# Redesigning an antibody against a virion structural protein, one swap at a time

The target is a virion structural protein from a bacterial source, possibly a single domain of it. The antibody's site spans several strands and their neighbouring loops.

Target sequence: MATNFKNIIAKDVGTQRVAVYTTPAATSTTIIGMNIANLTGSMVDCSVEIGDEASNIGFLVKDMPIAPNSSMKPIGKGEKIVLDATNVLYVTSNQTDSLDVILSIVEIV

Starting antibody Fv, heavy and light variable domains: VH: EVQLVESGGGLVQPGGSLRLSCAASGFTFSSYSIHWVRQAPGKGLEWVASINPYTGYTSYADSVKGRFTISADTSKNTAYLQMNSLRAEDTAVYYCARAFLTPEPGKEPGYYLDYWGQGTLVTVSS VL: DIQMTQSPSSLSASVGDRVTITCRASQSIYDNLAWYQQKPGKAPKLLIYSASTLQSGVPSRFSGSRSGTDFTLTISSLQPEDFATYYCQQGYYHSPPYTFGQGTKVEIK

Co-folded model of the target and the binder:
């Protein structure tokens, strides 16, 4: 069993859904932190989804407003969210080029 | 080196059954999906089925659902295609292929078949 | 199911010619298109994945591009060894079956 600590940066997330991270095959991933920054001077709605290979997709947050020039953390302090093998973490905004996402993870192989 | 070797092809009558094997070597078997693709004589490629050996998730083309079953035995690094209720239109060379998933950040993931076996011929004929 | 419409079904060209093969998806597959080359009596060989990424060991005369649901394989200067049949395949994770185009046979004049 190997443990890998990684971060992922998705810049300028807009209205087209972005697959921020896909868990590799034969890997279990735990999210240890996630930050989503509103890059604009306007209120921006953010959605975060987790989906699997069978297209079971669920929202962690849906249309969550982020104040101008502010950020949000969709995963609470002490919460652990698992991304099983081949799961995908998606982020979408209601505005073009409006969000930066920083994701911190641990992969267990 | 990555190798995939199909076996189990042959001549079978309509309504019969056949099991194909795909023996894999040179890579971590559970880290890749295995796809079966067939090609009728003189025709194009037709995707048949896939399995994720780690999760056990399977999917099938509509033309074979209910008749074919894909499986994997990770202890033997082998995938199988059980073909039941065979029809003349199932006559083809059957390839197994390794599929890698593109886990690039910011891109929708996709499967791509980077290594293929040599194929095994299945003939369904009276 | 996603249909992949490939054209032309065949073409003849001379060594040194620029050859273009197109493939259209019936709905969005993002960049999730592969191109394969198949020579008679042989298994297919992956040339391009993610619409435009060249597989290791594939000559640089091969390239791929995307415009919406239209995808193009280009051979910049046809060589004698490029005489083969070419297939596109959609590989979008959430949309099995992972269907192929009907193929394009490239013949040398």
């Amino acid at each position: 069993m190997a443990t890998n600590f990684k971060n992922i940066i998705a810049k300028d997330v807009g209205t087209q859904r972005v697959a921020v991270y896909t868990t590799p095959a034969a890997t279990s991933t735990t999210i240890i932190g996630m930050n989503i920054a509103n890059l604009t001077g306007s209120m921006v709605d953010c959605s975060v989804e987790i989906g699997d290979e069978a297209s079971n997709i669920g929202f962690l947050v849906k249309d969550m407003p982020i104040a101008p020039n502010s950020s949000m953390k969709p995963i609470g302090k002490g919460e652990k969210i698992v991304l099983d093998a081949t799961n995908v973490l998606y982020v979408t905004s209601n505005q073009t080029d409006s969000l930066d996402v920083i994701l911190s993870i641990v992969e267990i192989v | 080196e990555v190798q995939l070797v199909e076996s189990g092809g042959g001549l079978v009558q309509p309504g019969g059954s056949l099991r194909l094997s795909c023996a894999a070597s040179g890579f971590t078997f559970s880290s890749y999906s295995i796809h079966w693709v067939r090609q009728a004589p003189g025709k194009g490629l037709e995707w048949v089925a896939s399995i994720n050996p780690y999760t056990g998730y399977t999917s099938y083309a509509d033309s074979v659902k209910g008749r074919f079953t894909i499986s994997a035995d990770t202890s033997k690094n082998t995938a199988y295609l059980q073909m039941n209720s065979l029809r003349a239109e199932d006559t083809a060379v059957y390839y197994c292929a390794r599929a890698f998933l593109t886990p690039e950040p910011g891109k929708e993931p996709g499967y791509y078949l980077d290594y293929w076996g040599q194929g095994t011929l299945v003939t369904v004929s009276s | 199911d996603i249909q992949m419409t490939q054209s032309p079904s065949s073409l003849s060209a001379s060594v040194g010619d620029r050859v273009t093969i197109t493939c259209r998806a019936s709905q969005s597959i993002y960049d999730n298109l592969a191109w394969y080359q198949q020579k008679p009596g042989k298994a297919p060989k992956l040339l391009i994945y993610s619409a435009s990424t060249l597989q290791s060991g594939v000559p640089s005369r091969f390239s791929g591009s995307r415009s919406g649901t239209d995808f193009t394989l280009t051979i910049s200067s046809l060589q004698p060894e490029d005489f083969a049949t070419y297939y596109c395949q959609q590989g979008y994770y959430h949309s099995p079956p992972y269907t192929f185009g009907q193929g394009t046979k490239v013949e040398i004049k």

Numbering runs sequentially along each chain. Antibody residues are marked heavy or light, and all others belong to the target. Every structure and outcome here is computed, not measured. Each step makes a single swap in the current lead, the best design so far.

## Heavy tyrosine 57 to lysine

Can a positive charge serve beside the target's Glu53? The swap is predicted to weaken binding. In CDR-H2, heavy Tyr57 rests against Glu53 and Ala54. The lysine variant yields no reliable model, so its contacts are unknown.

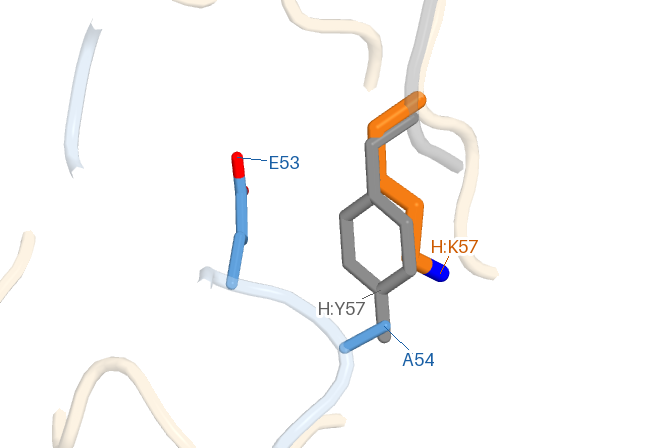
Heavy tyrosine 57 to lysine near Glu53 and Ala54, with the old side chain gray, the new one orange and target residues blue. Only one of the repeated predictions is pictured each time, with dashes for its possible hydrogen bonds; some don't hold up in repeat predictions, and the text doesn't count them.

## Heavy asparagine 52 to glutamine

What does a longer amide do in CDR-H2? It is predicted to be neutral. Heavy Asn52 hydrogen-bonds to Glu53, whereas glutamine only grazes Ala25, Glu53 and Thr86. That bond seems dispensable, but the lead keeps asparagine.

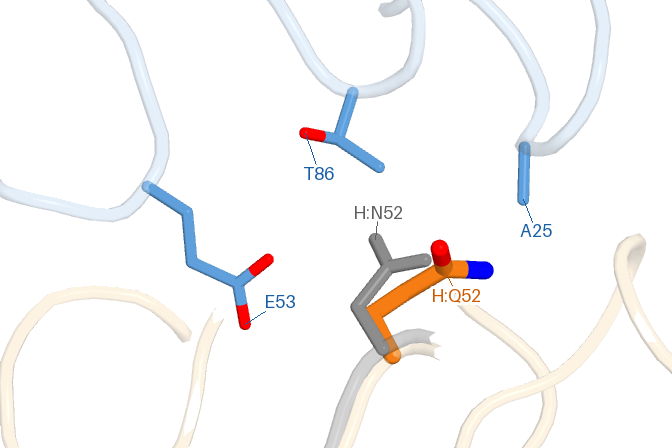
Heavy asparagine 52 to glutamine, with target Ala25, Glu53 and Thr86.

## Heavy tyrosine 57 to serine

Would a small hydroxyl side chain do here? Predicted binding is weaker. Again the model is too uncertain to read, though serine probably cannot cover Glu53 and Ala54 as the ring does.

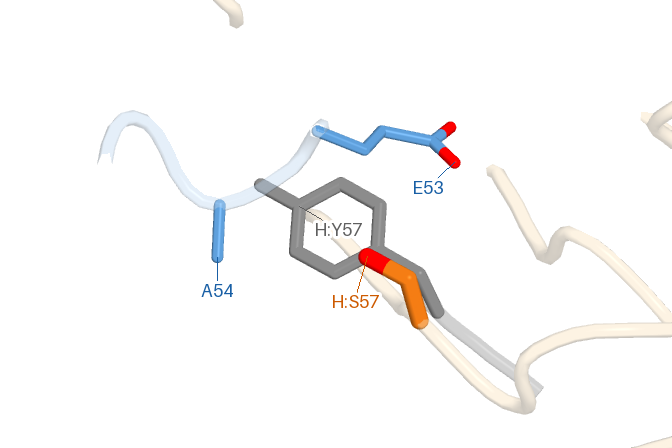
Heavy tyrosine 57 to serine, with target Glu53 and Ala54.

## Heavy proline 109 to aspartate

How does an acid fare at this CDR-H3 position? It is predicted to be strongly deleterious. Heavy Pro109 sits against Thr22 and Val88. No dependable structure emerges for aspartate, but a charge plausibly suits this largely nonpolar spot poorly, and the loop may need proline's stiffness.

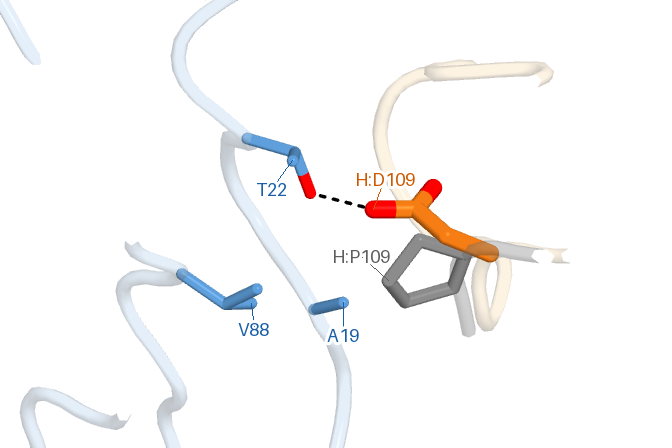
Heavy proline 109 to aspartate, with target Ala19, Thr22 and Val88.

## Light histidine 94 to arginine

What about a long, basic residue in CDR-L3? The variant is expected to be a stronger binder and becomes the current lead. Histidine hydrogen-bonds to Ser55 and Tyr90. Arginine bonds to Tyr90 and the Asp52 backbone while lying along Ser55, Ile57 and Tyr90. This fit may offset the like charge of nearby Arg17 and the loss of light Tyr93's bond to the Glu53 backbone.

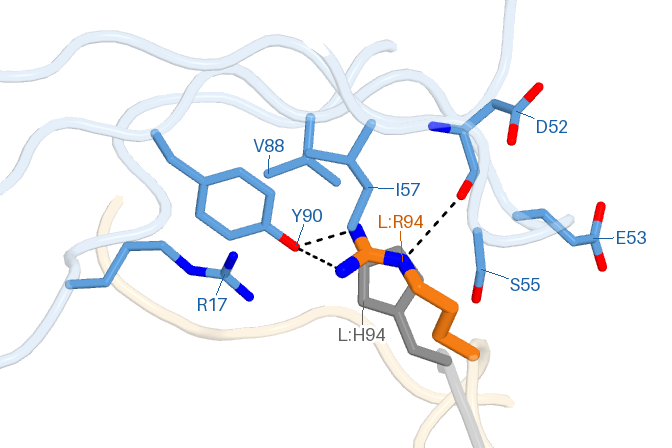
Light histidine 94 to arginine, with target Arg17, Asp52, Ser55, Ile57 and Tyr90.

## Heavy serine 31 to aspartate

Does a charge in CDR-H1 matter? Predicted binding is about the same, so serine stays. Both residues merely brush Ala25 and Ala26, which offer no charged partner.

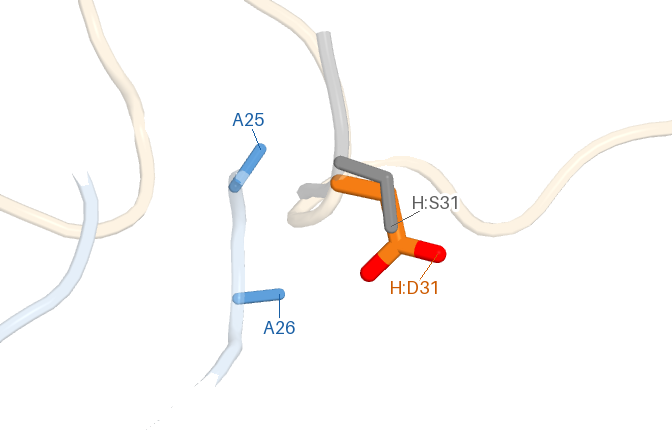
Heavy serine 31 to aspartate, with target Ala25 and Ala26.

## Heavy glutamate 108 to tyrosine

Can a ring replace this CDR-H3 acid? The variant underperforms in silico. Heavy Glu108 forms a salt bridge with Arg17 and a hydrogen bond with Tyr90. Tyrosine reaches the Arg17 backbone and touches Ala19 and Tyr90, but the charge pair is gone and light Arg94 loses its hold on Tyr90. The acid may help by sitting near both arginines.

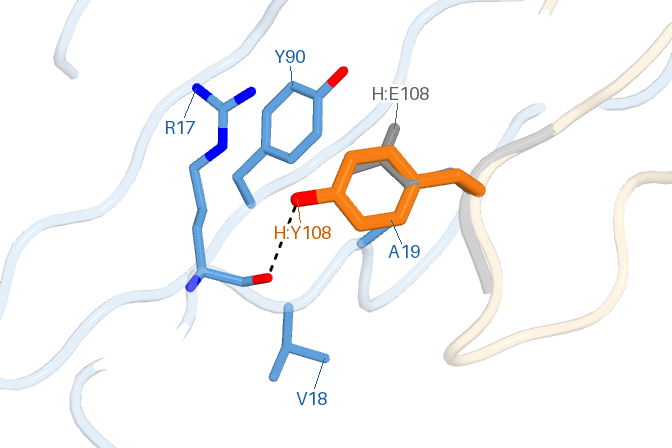
Heavy glutamate 108 to tyrosine, with target Arg17, Ala19 and Tyr90.

## Light arginine 94 to glycine

What if this side chain is removed altogether? The swap is predicted to be neutral, and the lead keeps arginine. Glycine scarcely meets Ser55, giving up arginine's bonds and packing. However, the like charge near Arg17 disappears, and light Tyr92 gains a hydrogen bond to that residue. These effects may cancel, so arginine's contacts do not look essential.

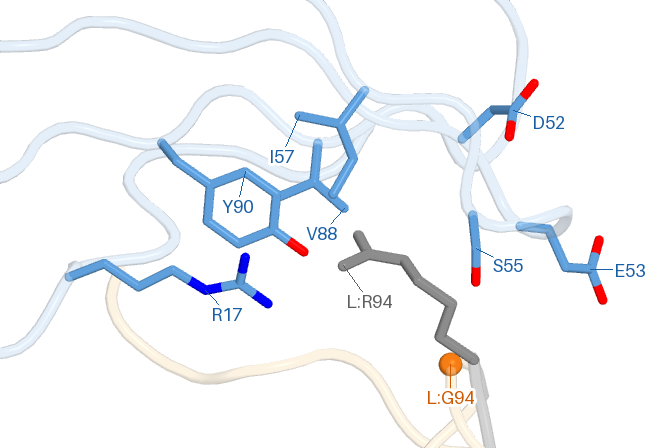
Light arginine 94 to glycine, with target Arg17, Asp52, Ser55, Ile57 and Tyr90.

## Light tyrosine 93 to arginine

Does the neighbouring position suit arginine, with Glu53 so close? The variant is expected to be a weaker binder. Light Tyr93 lies against Glu53, Thr86 and Val88 and bonds to the Thr86 backbone. Arginine keeps that bond and adds one to the Thr86 side chain, but loses Val88. Heavy Tyr111 also lets go of Glu53, while heavy Asn52 and Thr55 gain contacts there. The flat ring probably fills this space better.

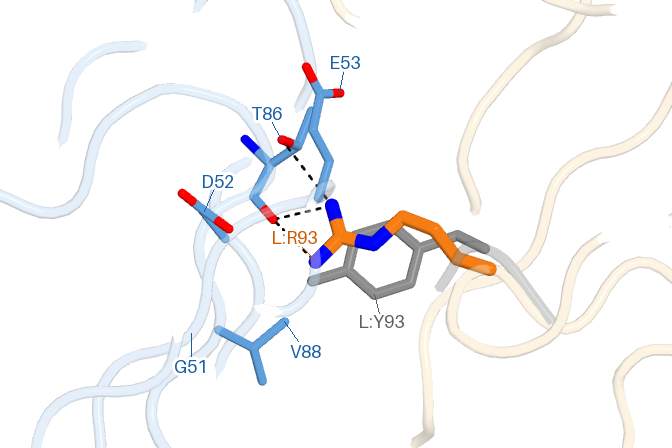
Light tyrosine 93 to arginine, with target Glu53, Thr86 and Val88.

## Heavy tyrosine 54 to asparagine

How much does this CDR-H2 ring contribute? Predicted binding hardly changes, and tyrosine is retained. It leans on Ala26 and Ala85, which asparagine only skims, so that packing appears to count for little.

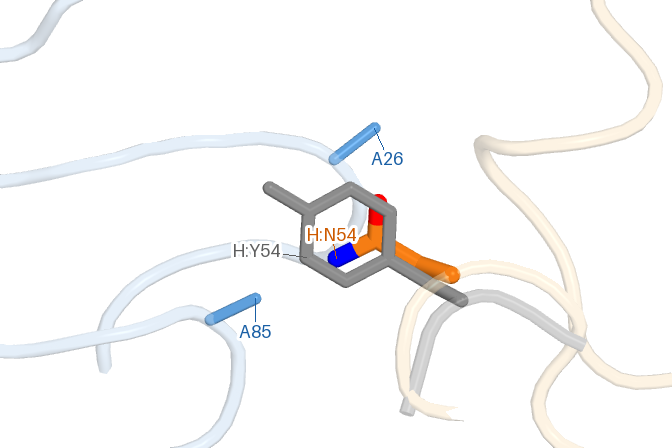
Heavy tyrosine 54 to asparagine, with target Ala26 and Ala85.

## Heavy leucine 101 to tyrosine

What does a larger residue do early in CDR-H3? It is predicted to be neutral, so leucine remains. Leucine touches Thr86, while tyrosine also covers Thr22, Pro24 and Ala25 and bonds to the Thr86 backbone. Light Tyr93 loses its own bond to that backbone, suggesting that contacts are partly traded between residues.

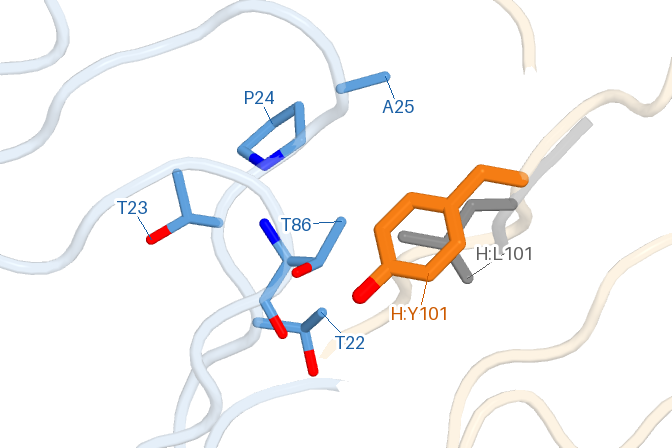
Heavy leucine 101 to tyrosine, with target Thr22, Pro24, Ala25 and Thr86.

## Heavy glycine 106 to phenylalanine

Is there room for a ring in the middle of CDR-H3? The swap is predicted to strengthen binding and joins the lead. Glycine offers a backbone-to-backbone hydrogen bond with Ala19. Phenylalanine preserves it and settles onto Ile8, Ile9, Ala10 and Val20, as heavy Pro105 leaves Ile8. Burying this hydrophobic patch is the likely benefit.

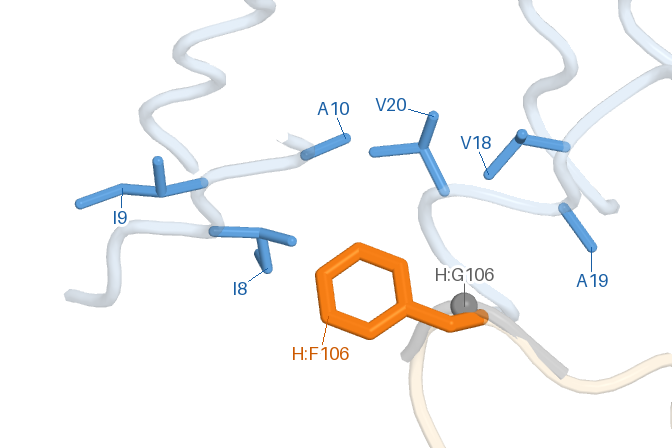
Heavy glycine 106 to phenylalanine, with target Ile8, Ile9, Ala10, Ala19 and Val20.

## Heavy tyrosine 57 to asparagine

Could an amide stand in for this tyrosine? Predicted binding is weaker. Asparagine touches Glu53 and hydrogen-bonds to it, but no longer reaches Ala54. Taken with lysine and serine, this suggests the position favors a broad ring over a polar partner for Glu53.

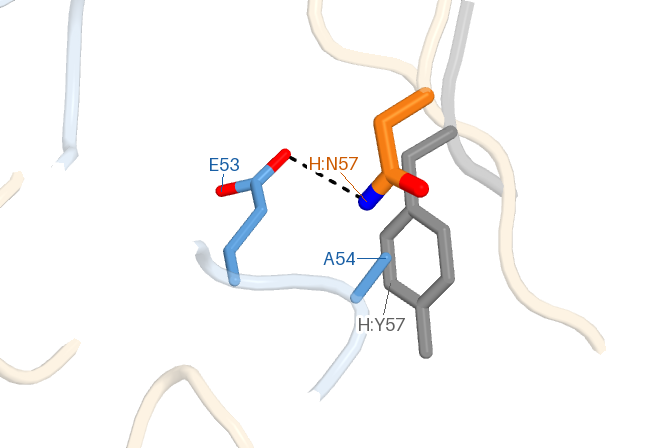
Heavy tyrosine 57 to asparagine, with target Glu53 and Ala54.

## Light arginine 94 to lysine

Are these basic residues interchangeable? Lysine underperforms in silico. It touches Glu53 but lacks arginine's bonds to the Asp52 backbone and Tyr90 and its packing against Ser55, Ile57 and Tyr90. Lysine seems to bear the repulsion from Arg17 without compensation, a cost that glycine avoids.

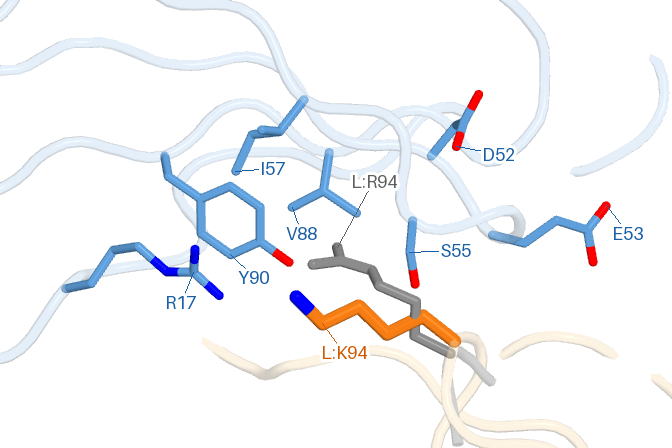
Light arginine 94 to lysine, with target Arg17, Asp52, Glu53 and Tyr90.

## Heavy proline 103 to threonine

What happens when this CDR-H3 proline becomes a small polar residue? The change is predicted to be beneficial and is carried forward. Both residues rest against Thr22 and Pro24, so the contacts do not explain the gain.

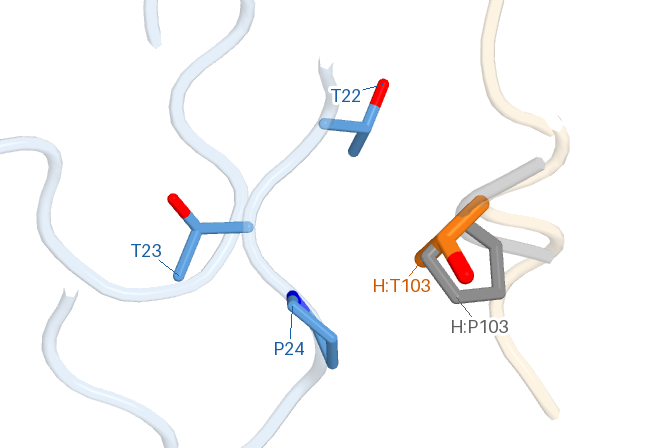
Heavy proline 103 to threonine, with target Thr22 and Pro24.

## Heavy serine 30 to leucine

Does hydrophobic bulk in CDR-H1 make a difference? Predicted binding is essentially unchanged, and serine stays. Either residue makes only glancing contact with Ala26, at the rim of the site.

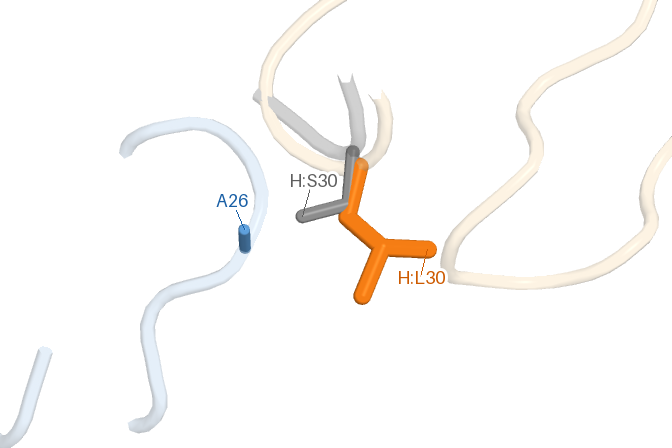
Heavy serine 30 to leucine, with target Ala26.

## Heavy threonine 103 to arginine

How does a long, charged side chain fare here? The variant is expected to be a much weaker binder. Arginine keeps the contacts with Thr22 and Pro24 and adds a bond to the Thr22 backbone. Yet heavy Phe106 loses its backbone bond to Ala19, and heavy Thr55 its bond to Glu53. The bulkier residue may shift the loop out of place.

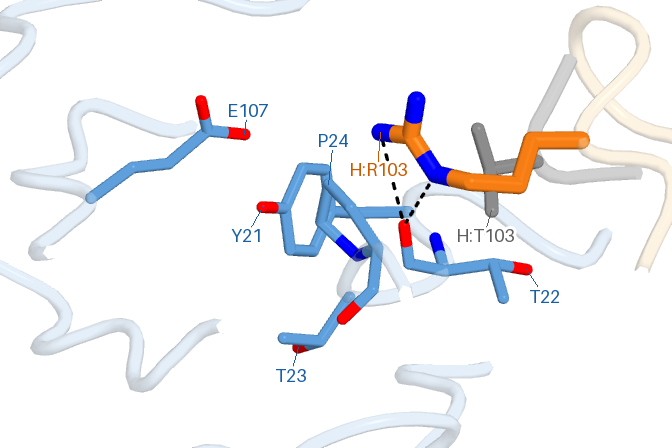
Heavy threonine 103 to arginine, with target Thr22 and Pro24.

## The resulting design

The best design combines light histidine 94 to arginine, heavy glycine 106 to phenylalanine and heavy proline 103 to threonine. Its interface is confidently modelled, and predicted binding is far stronger than at the start.

Final sequence: VH: EVQLVESGGGLVQPGGSLRLSCAASGFTFSSYSIHWVRQAPGKGLEWVASINPYTGYTSYADSVKGRFTISADTSKNTAYLQMNSLRAEDTAVYYCARAFLTTEPFKEPGYYLDYWGQGTLVTVSS VL: DIQMTQSPSSLSASVGDRVTITCRASQSIYDNLAWYQQKPGKAPKLLIYSASTLQSGVPSRFSGSRSGTDFTLTISSLQPEDFATYYCQQGYYRSPPYTFGQGTKVEIK

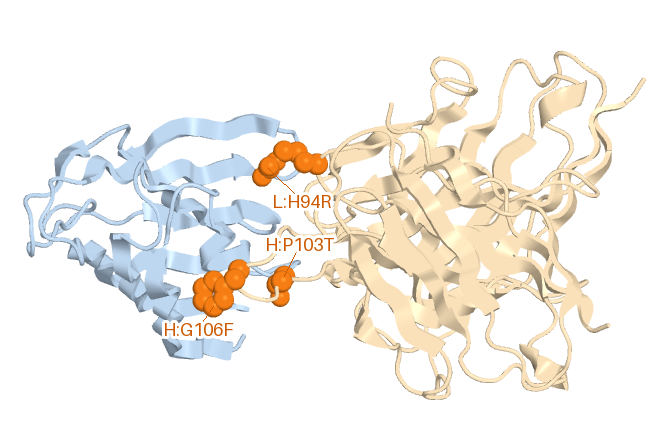
The whole final complex, with the target pale blue, the antibody pale orange and side chains that differ from the start as orange spheres.

## What this target wants from a binder

The predictions favor an interface built around CDR-H3. Heavy 106 benefits from a hydrophobic ring over Ile8, Ile9, Ala10 and Val20, with its backbone bonded to Ala19. They also favor an acid at heavy 108 facing Arg17, proline at heavy 109 against Thr22 and Val88, and a compact threonine at heavy 103.

Around Glu53, tyrosines at heavy 57 and light 93 do better in silico than every replacement tried. Light 94 is best served by arginine, with glycine about equal. Heavy 30, 31, 52, 54 and 101 each tolerate the swap tested, without predicted gain.

The predictions argue most strongly against aspartate at heavy 109 and arginine at heavy 103. They also disfavor lysine at light 94, losing the salt bridge to Arg17, and trading either tyrosine beside Glu53 for a positive charge or an extra hydrogen bond.